The target is a carboxypeptidase regulatory-like domain-containing protein from Hydrogenophaga: MPPFLSRPAARWAPVLLTGALAWPGLSSAHSLLLVCQPAADNMVQCKGEFSDGSDAAGMAVSVKAYDERVLAKGTLGGDSTWRFHPPEGEYFVRLEDGGEHSVEVDHTDVKP

The starting binder is an antibody Fv: VH: QITLKESGPTLVKPTQTLTLTCTVSGFSLTKYDVHWIRQPPGKALEWLGVIYKSGATLYNAAFMSRLTITKDNSKNQVVLTMNNMDPVDTATYYCARSENWSYDDTYWGQGTLVTVSS VL: DIQMTQSPSSLSASVGDRVTITCKASQDVGKSLAWYQQKPGKAPKLLIYDASKRATGVPDRFSGSGYGTDFTFTISSLQPEDIATYFCQQDKMAPYTFGQGTKLEIK

Modelled complex:
Amino acid sequence: MPPFLSRPAARWAPVLLTGALAWPGLSSAHSLLLVCQPAADNMVQCKGEFSDGSDAAGMAVSVKAYDERVLAKGTLGGDSTWRFHPPEGEYFVRLEDGGEHSVEVDHTDVKP
Amino acid sequence: QITLKESGPTLVKPTQTLTLTCTVSGFSLTKYDVHWIRQPPGKALEWLGVIYKSGATLYNAAFMSRLTITKDNSKNQVVLTMNNMDPVDTATYYCARSENWSYDDTYWGQGTLVTVSS
Amino acid sequence: DIQMTQSPSSLSASVGDRVTITCKASQDVGKSLAWYQQKPGKAPKLLIYDASKRATGVPDRFSGSGYGTDFTFTISSLQPEDIATYFCQQDKMAPYTFGQGTKLEIK
């Protein structure tokens, strides 16, 4: 039903190893993350970041209907957040860098 | 070279239906959205609607009861149909290609003036 | 719908002057604001996008700033070829709405 078919970017977790081994995959994960929550004045606020903690300020964000109509759009601010008035009906929020990174949040995943 | 060109009647009588064709060149209608915008003489531009690359449409609510946008991808044509024209609908009509109005990939047609008068 | 209000509606200035035009949105549009130049009988030309970024080929004398609801467009040193009407547009949400325009004339 939702137009997004992928989960938010994978999270890398270090495997706890006792002894001398470090988990080599820790530094190779670089996934885009997006969280959207209700905010004041009947708005939704979304925050983006990369899984390694780097910020996503200035990245493109959009609110789309399931048939891909663009209902709202903009860019993440300096605090890596963006707010919008939620449309009625079904939608998803998409955050992307115009290249290899993107993530979507369905309207049903907008939670405190 | 990317171009858009509006064509159709320049004079329409009140209550008639306006049909304008936007012929595009240099890009595929399967890859880009096309918008219709109009400008009454001496007044602000008014966004009328968009047909997305997918064929879905979104209309300005002020016009949606009498506005239809269709396209033929193989003919490189986007068609605006507006019913029940009134003298207040006198304007220059533009088609434009833009994914984002504010991105550096926006192209406008030259526009065509449509006068609605008895 | 998001209303866009420009000030002033017309402006007369001399070559070399600094020109400032403002635009106010009725709702927060973030950085989703563009500035256009339109000469008589011509289609609009994009000058500034994303509130502050110059479109390709636009001279350095044109600039924009602002965030949220209050935006400013500046021509740092007015040239004779800058005679035109200038207007803002929000592109945060449909219907994409335009300011009423500022007609700029040379004294």
């Amino acid at each position: 039903m939702p137009p997004f078919l992928s989960r938010p970017a994978a999270r890398w977790a270090p495997v706890l190893l006792t002894g001398a081994l470090a988990w080599p995959g820790l530094s190779s994960a670089h996934s885009l993350l997006l969280v959207c929550q209700p905010a004041a004045d009947n708005m939704v606020q979304c925050k983006g970041e990369f899984s390694d903690g780097s910020d996503a300020a200035g990245m493109a964000v959009s609110v789309k209907a399931y048939d891909e109509r663009v209902l709202a759009k903009g860019t993440l601010g300096g605090d890596s957040t963006w707010r919008f008035h939620p449309p009625e009906g079904e939608y998803f929020v998409r955050l992307e860098d115009g290249g290899e990174h993107s993530v979507e949040v369905d309207h049903t995943d907008v939670k405190p | 070279q990317i171009t858009l060109k509006e064509s159709g009647p320049t004079l329409v009588k009140p209550t008639q239906t306006l049909t304008l064709t936007c012929t595009v060149s240099g890009f595929s209608l399967t890859k880009y959205d096309v918008h219709w915008i109009r400008q009454p003489p001496g007044k602000a531009l008014e966004w009328l609607g968009v047909i997305y690359k997918s064929g879905a449409t979104l209309y300005n609510a002020a016009f949606m009861s009498r506005l239809t946008i269709t396209k033929d991808n193989s003919k490189n044509q986007v068609v605006l149909t507006m019913n029940n024209m009134d003298p207040v609908d006198t304007a220059t009509y533009y088609c434009a290609r833009s994914e984002n109005w504010s991105y550096d990939d926006t192209y406008w047609g030259q526009g065509t003036l449509v006068t609605v008068s008895s | 719908d998001i209303q866009m209000t420009q000030s002033p509606s017309s402006l007369s200035a001399s070559v070399g002057d600094r020109v400032t035009i403002t635009c106010k949105a009725s709702q927060d549009v973030g950085k989703s604001l563009a500035w256009y130049q339109q000469k008589p009988g011509k289609a609009p030309k994009l000058l500034i996008y994303d509130a502050s970024k110059r479109a390709t080929g636009v001279p350095d004398r044109f600039s924009g700033s602002g965030y949220g609801t209050d935006f400013t467009f500046t021509i740092s040193s007015l040239q004779p070829e800058d005679i035109a009407t200038y207007f803002c547009q929000q592109d945060k949400m449909a219907p994409y709405t335009f300011g009423q325009g500022t007609k700029l004339e040379i004294k």

Residues are numbered sequentially along each chain, not by an antibody convention. All structures and effects on binding are computed, and none has been tested experimentally.

The site lies along the target strand from Leu71 to Thr75, with the preceding loop and nearby strands around it. In the starting design, VH Tyr52 in CDR-H2 rests on target Arg69 and Val70, while VH Asn100 in CDR-H3 meets target Lys73. In CDR-L3, VL Asp91 and Lys92 hydrogen-bond to that same lysine, and VL Met93 lies against target Ala72. VL Asp28 in CDR-L1 forms a salt bridge with target Arg83. Each variant is built on the best design so far, called the baseline, and compared with it.

VL D91Y/A94Y ranks far worse than the starting design. VL Asp91 normally offers a backbone hydrogen bond to target Lys73, and VL Ala94 just grazes target Leu71. With both tyrosines present, the Fv has no reliable placement. The rings may crowd CDR-L3, but neither substitution can be blamed separately.

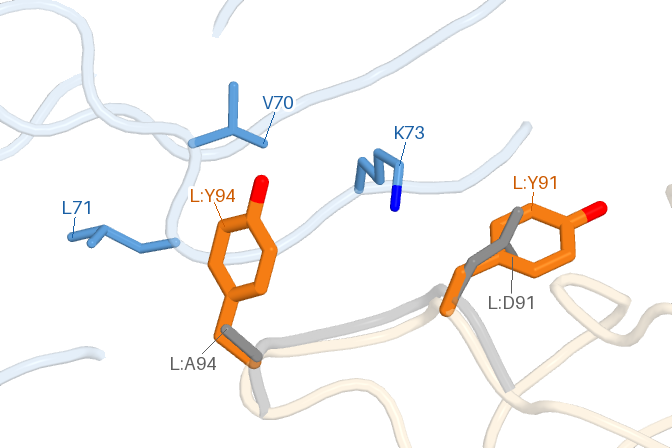
VL D91Y/A94Y is overlaid on the baseline pose near target Val70, Leu71 and Lys73, with old side chains gray, new ones orange and target residues blue. Throughout, dashed lines are the polar contacts of just the one model drawn; the discussion ignores those that don't recur across predictions.

VL K92H outperforms the starting design in silico and becomes the baseline. The lysine pairs its backbone with that of target Lys73, leans on Trp82 and hydrogen-bonds to the Arg83 backbone. Histidine keeps the pairing and the Trp82 contact, trades the Arg83 bond for one to the Lys73 backbone, and also reaches Phe84. A flat ring plausibly suits this aromatic patch better than a flexible, charged chain. The gain comes despite a shift that costs the packing of VH Asn100 and VL Met93.

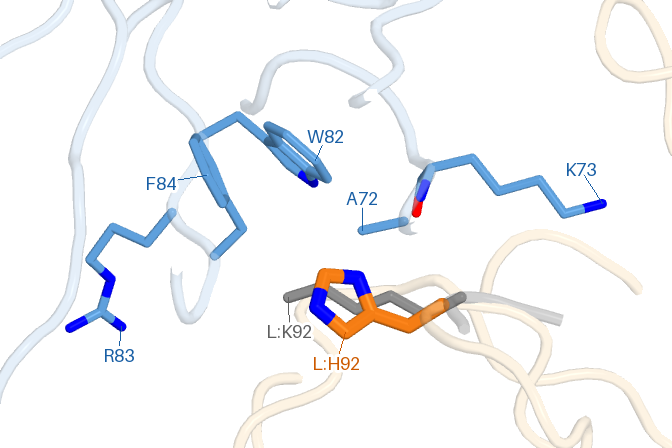
VL K92H is shown with target Ala72, Lys73, Trp82, Arg83 and Phe84.

VL S32M ranks about level with the baseline and is not kept. In CDR-L1, serine's hydrogen bond to the target Lys73 backbone gives way to methionine packing against Lys73 and Gly74. As the Fv shifts, VH Asn100 regains target Lys73, but VL Asp28 loses its salt bridge and VL His92 leaves the aromatic patch. The gains and losses appear to cancel.

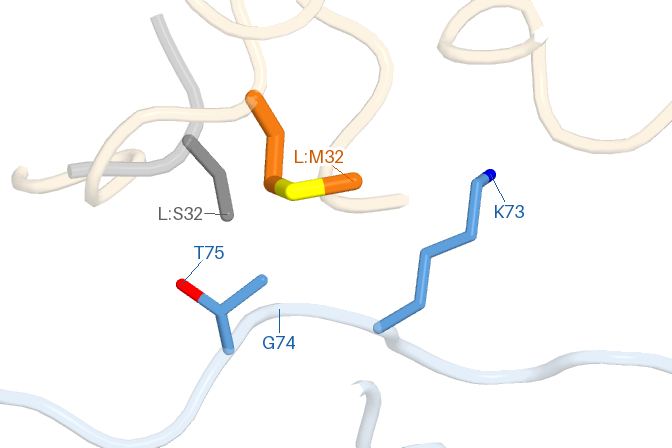
VL S32M is shown beside target Lys73, Gly74 and Thr75.

VL D91W underperforms badly in silico. The aspartate only brushes target Lys73 in this baseline, yet tryptophan leaves no dependable model of the complex. Added bulk or the loss of a negative charge near the lysine could be responsible. Light contact does not make a position free to change.

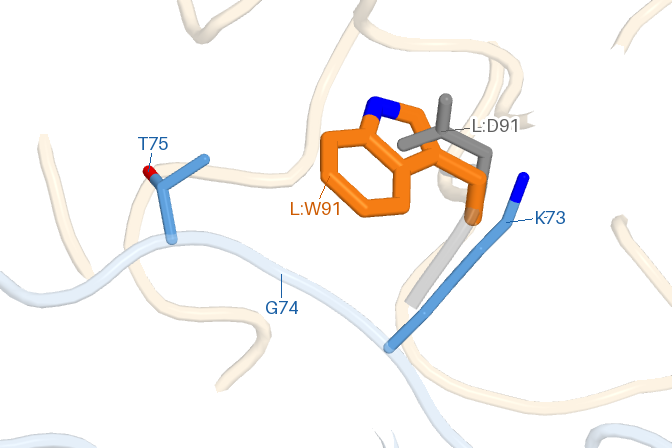
VL D91W is overlaid on the baseline pose near target Lys73, Gly74 and Thr75.

With VH Y103F, the ranking is essentially unchanged, so tyrosine stays. This CDR-H3 ring makes no consistent target contact here, with or without its hydroxyl. A shift restores VL Met93 against target Ala72 while breaking the bridge between VL Asp28 and target Arg83.

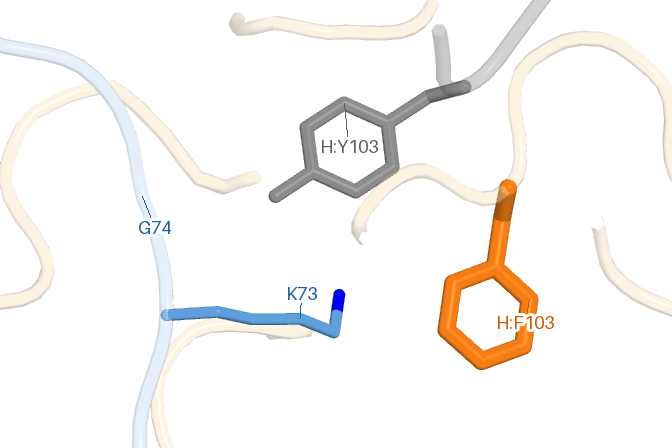
VH Y103F appears with target Lys73 and Gly74.

The variant VH W101M/VL Y96E ranks worse. VH Trp101 lies against target Ala60 and Glu96, whereas methionine meets Glu96 and Gly98. VL Tyr96 rests on target Lys73, but its glutamate replacement finds no stable partner, despite a charge that might attract lysine. A new backbone hydrogen bond between VL Ala94 and target Leu71 does not make up the difference. Losing the tyrosine is a plausible cause, though the pair does not isolate it.

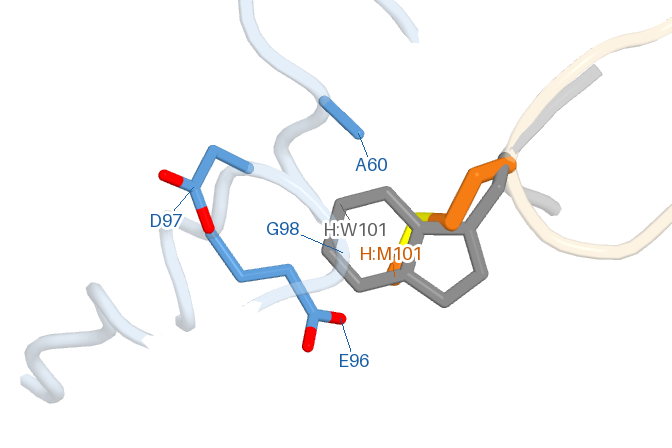
VH W101M is shown with target Ala60, Glu96, Asp97 and Gly98.

VL S32F falls far below the baseline in the ranking. It removes the hydroxyl that bonds to the target Lys73 backbone, and no convincing pose emerges. Methionine also gives up that bond and is tolerated, so the likelier problem is a rigid ring where a flexible chain can adapt.

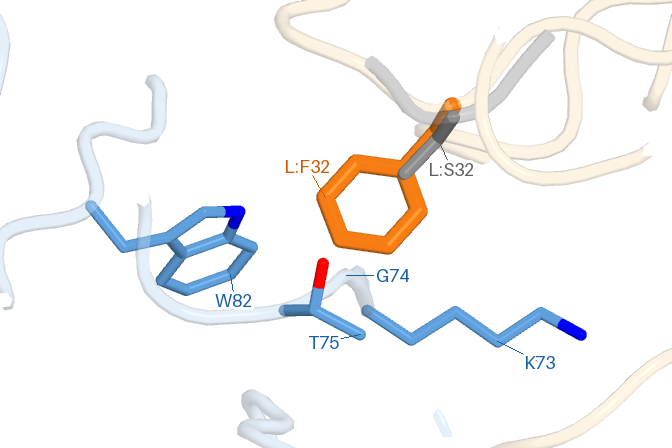
VL S32F is overlaid on the baseline pose beside target Lys73, Gly74, Thr75 and Trp82.

VL D28E makes no clear difference to the ranking and is set aside. Both acids form a salt bridge with target Arg83. The shifted pose and the flexible arginine presumably absorb the extra methylene group.

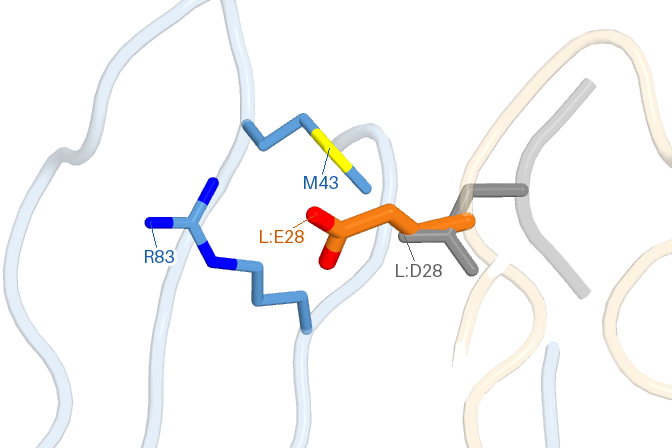
VL D28E is shown with target Met43 and Arg83.

VL K31S/H92I ranks far worse. VL Lys31 only skims target Thr75 and Leu76, while VL His92 bonds to target Lys73 and covers Trp82 and Phe84. The variant cannot be placed with confidence. Isoleucine lacks both the ring and its polar atoms, making position 92 the stronger suspect, although K31S may contribute.

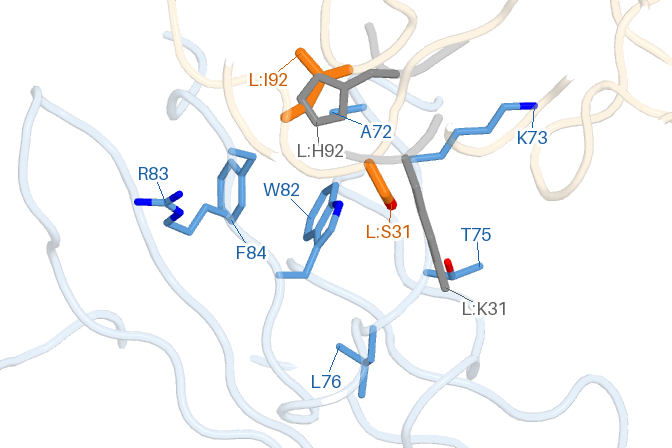
VL K31S/H92I appears with target residues including Lys73, Thr75, Leu76, Trp82 and Phe84.

VL D50T roughly ties with the baseline, which stays in place. Either residue at this CDR-L2 position makes only glancing contact with target Thr75. Elsewhere, VH Tyr103 settles against target Ala60 and VL His92 loses target Phe84, apparently an even exchange.

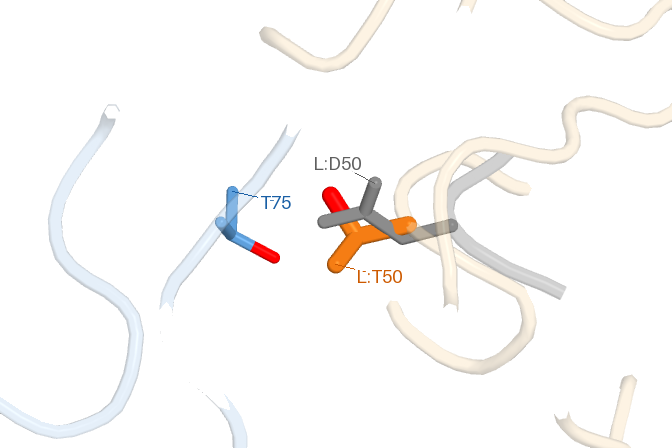
VL D50T is shown beside target Thr75.

VH Y52G underperforms by a wide margin in silico. The tyrosine lies across target Arg69 and Val70 and hydrogen-bonds to the Val70 backbone. Glycine has no side chain to do this work, and the predicted complex becomes uncertain. This suggests that the tyrosine anchors VH to the target loop.

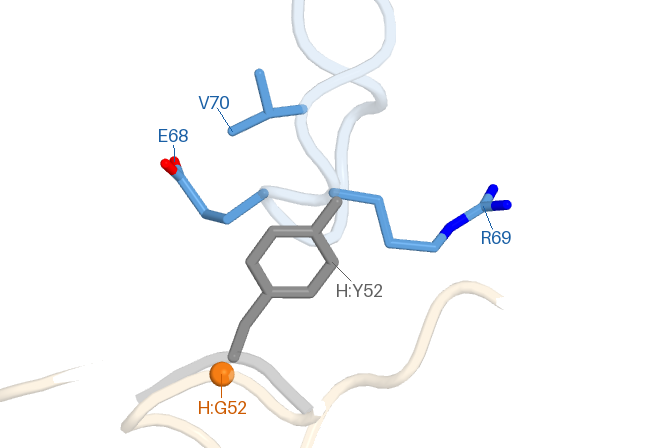
VH Y52G is overlaid on the baseline pose near target Glu68, Arg69 and Val70.

The pair VL Q27F/H92V ranks far worse. VL Gln27 hardly reaches target His85, whereas VL His92 engages target Lys73 and the aromatic patch. No trustworthy pose remains once both are replaced. Valine, like isoleucine, branches close to the backbone and may fit position 92 poorly, but neither is tested alone.

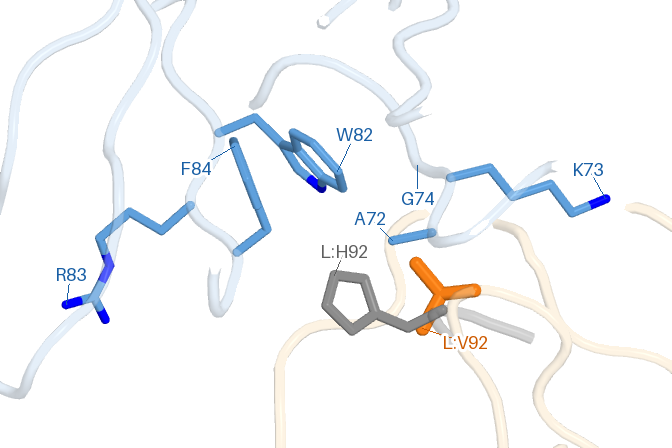
VL H92V is shown with target residues including Lys73, Trp82 and Phe84.

VH W101L leaves the ranking about where it is and is not adopted. Tryptophan's contacts with target Ala60 and Glu96 disappear, and leucine makes no lasting contact in the shifted pose. The large ring seems to contribute less than its size suggests.

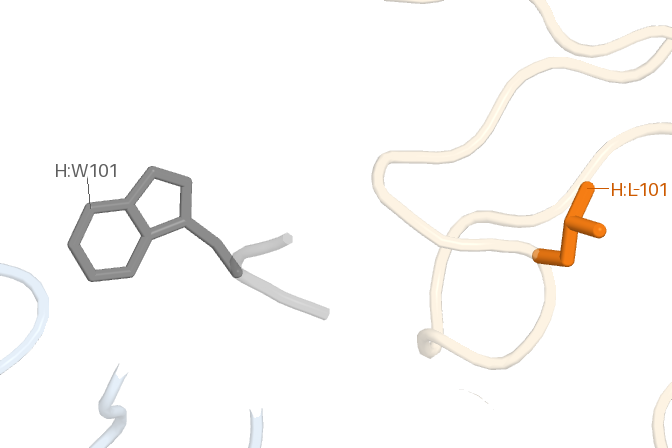
VH W101L is shown with the old binder overlaid on the new pose and no target residue close enough to draw.

VL D50G/Y96S underperforms heavily in silico. VL Asp50 has only a marginal contact with target Thr75, while VL Tyr96 supports target Lys73. With both shortened, the Fv finds no well-defined position. Both variants that remove this tyrosine rank worse, which points to its ring, though glycine could also loosen CDR-L2.

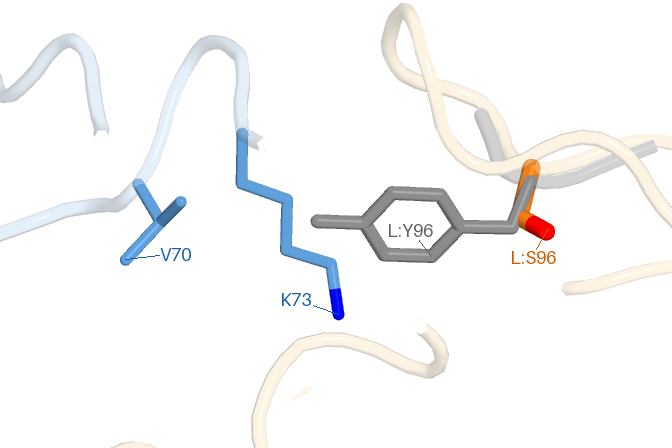
VL Y96S is overlaid on the baseline pose near target Val70 and Lys73.

VL D91R ranks far worse. A small acid at the edge of target Lys73 becomes a long, positively charged residue, and no reliable pose results. Repulsion is plausible but cannot explain the result with neutral tryptophan. Every replacement tried here both adds bulk and removes the negative charge, so either property may matter.

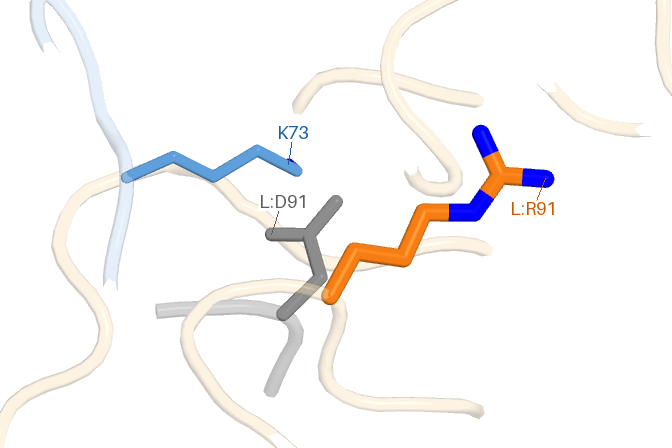
VL D91R is shown beside target Lys73.

VH N100E/W101L ranks better, and both substitutions enter the baseline. VH Asn100 only grazes target Val70 and Lys73, whereas glutamate forms a salt bridge with target Lys64. Leucine keeps tryptophan's contact with target Glu96 but not Ala60. Since W101L alone is neutral, the glutamate probably supplies the gain. There are apparent costs: it sits near the like-charged target Glu96, and the shifted pose separates VL Asp28 from target Arg83.

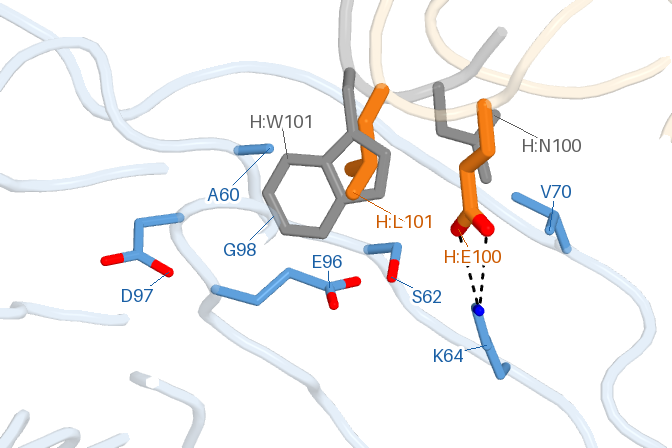
VH N100E/W101L appears with target residues including Ala60, Lys64, Val70 and Glu96.

VL H92Y outperforms this baseline in silico and is carried forward. Tyrosine retains the backbone pairing with target Lys73 and the packing against Trp82 and Phe84. It gives up histidine's additional bond to Lys73, but meets target Ala72 and hydrogen-bonds to both the backbone and side chain of His85. The bridge from VL Asp28 to target Arg83 also returns. A longer aromatic side chain with a polar tip seems able to cover the patch and reach partners beyond it.

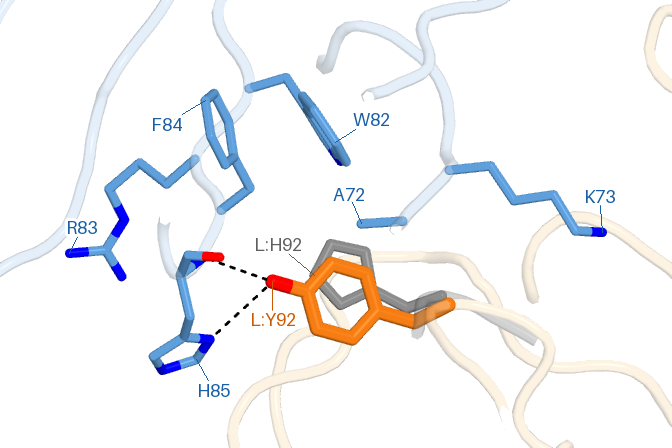
VL H92Y is shown with target Ala72, Lys73, Trp82, Arg83, Phe84 and His85.

VH L101W ranks about the same, so leucine remains. Leucine touches target Glu96, and the restored tryptophan extends over Asp97 and Gly98 as well, with no predicted benefit. This supports crediting VH Glu100 for the earlier paired gain.

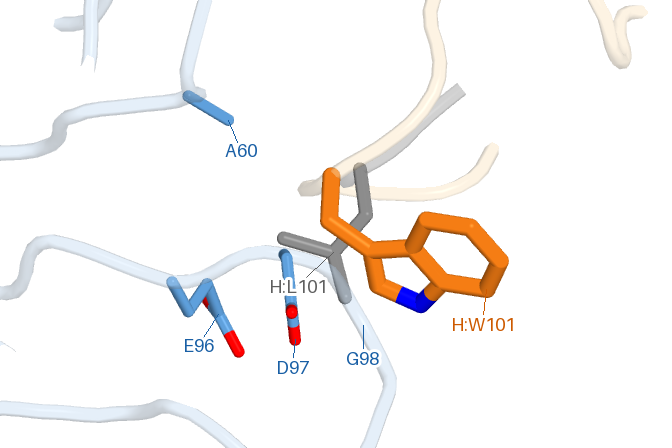
VH L101W is shown with target Ala60, Glu96, Asp97 and Gly98.

The best design overall carries VH N100E/W101L and VL K92Y relative to the start. It ranks far better than the starting design, and its interface is predicted with moderate confidence.

Its sequence is: VH: QITLKESGPTLVKPTQTLTLTCTVSGFSLTKYDVHWIRQPPGKALEWLGVIYKSGATLYNAAFMSRLTITKDNSKNQVVLTMNNMDPVDTATYYCARSEELSYDDTYWGQGTLVTVSS VL: DIQMTQSPSSLSASVGDRVTITCKASQDVGKSLAWYQQKPGKAPKLLIYDASKRATGVPDRFSGSGYGTDFTFTISSLQPEDIATYFCQQDYMAPYTFGQGTKLEIK

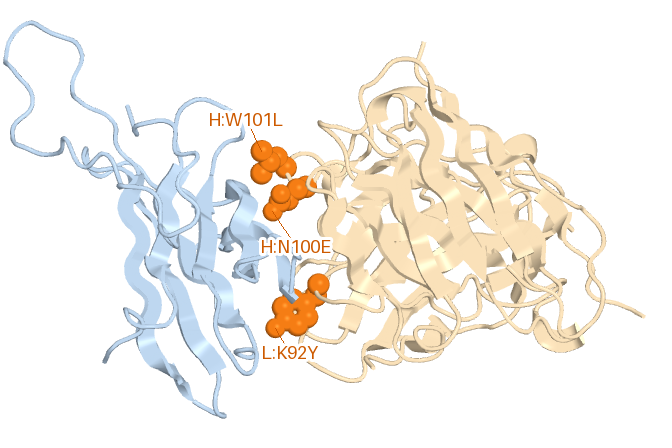
The final complex shows the target in pale blue and the binder in pale orange, with side chains that differ from the start as orange spheres.

The predictions favor a binder that surrounds target Lys73 and holds the surfaces on either side. At VL 92, they prefer a ring with hydrogen-bonding ability, with tyrosine the best tried, to cover target Trp82 and Phe84 and reach His85. They favor a small acid at VL 91, where aspartate forms a salt bridge with target Lys73 in the final model, and probably tyrosine at VL 96 against the same lysine. In VH, they favor Tyr52 on target Arg69 and Val70, and glutamate at position 100 facing target Lys64.

There is more latitude elsewhere: either acid at VL 28, serine or methionine at VL 32, aspartate or threonine at VL 50, leucine or tryptophan at VH 101, and tyrosine or phenylalanine at VH 103. The models argue against bulky or positive residues at VL 91, a rigid ring at VL 32 and removal of the VH Tyr52 side chain. With less certainty, because the evidence comes from paired substitutions, they also disfavor isoleucine or valine at VL 92 and small or acidic replacements for VL Tyr96.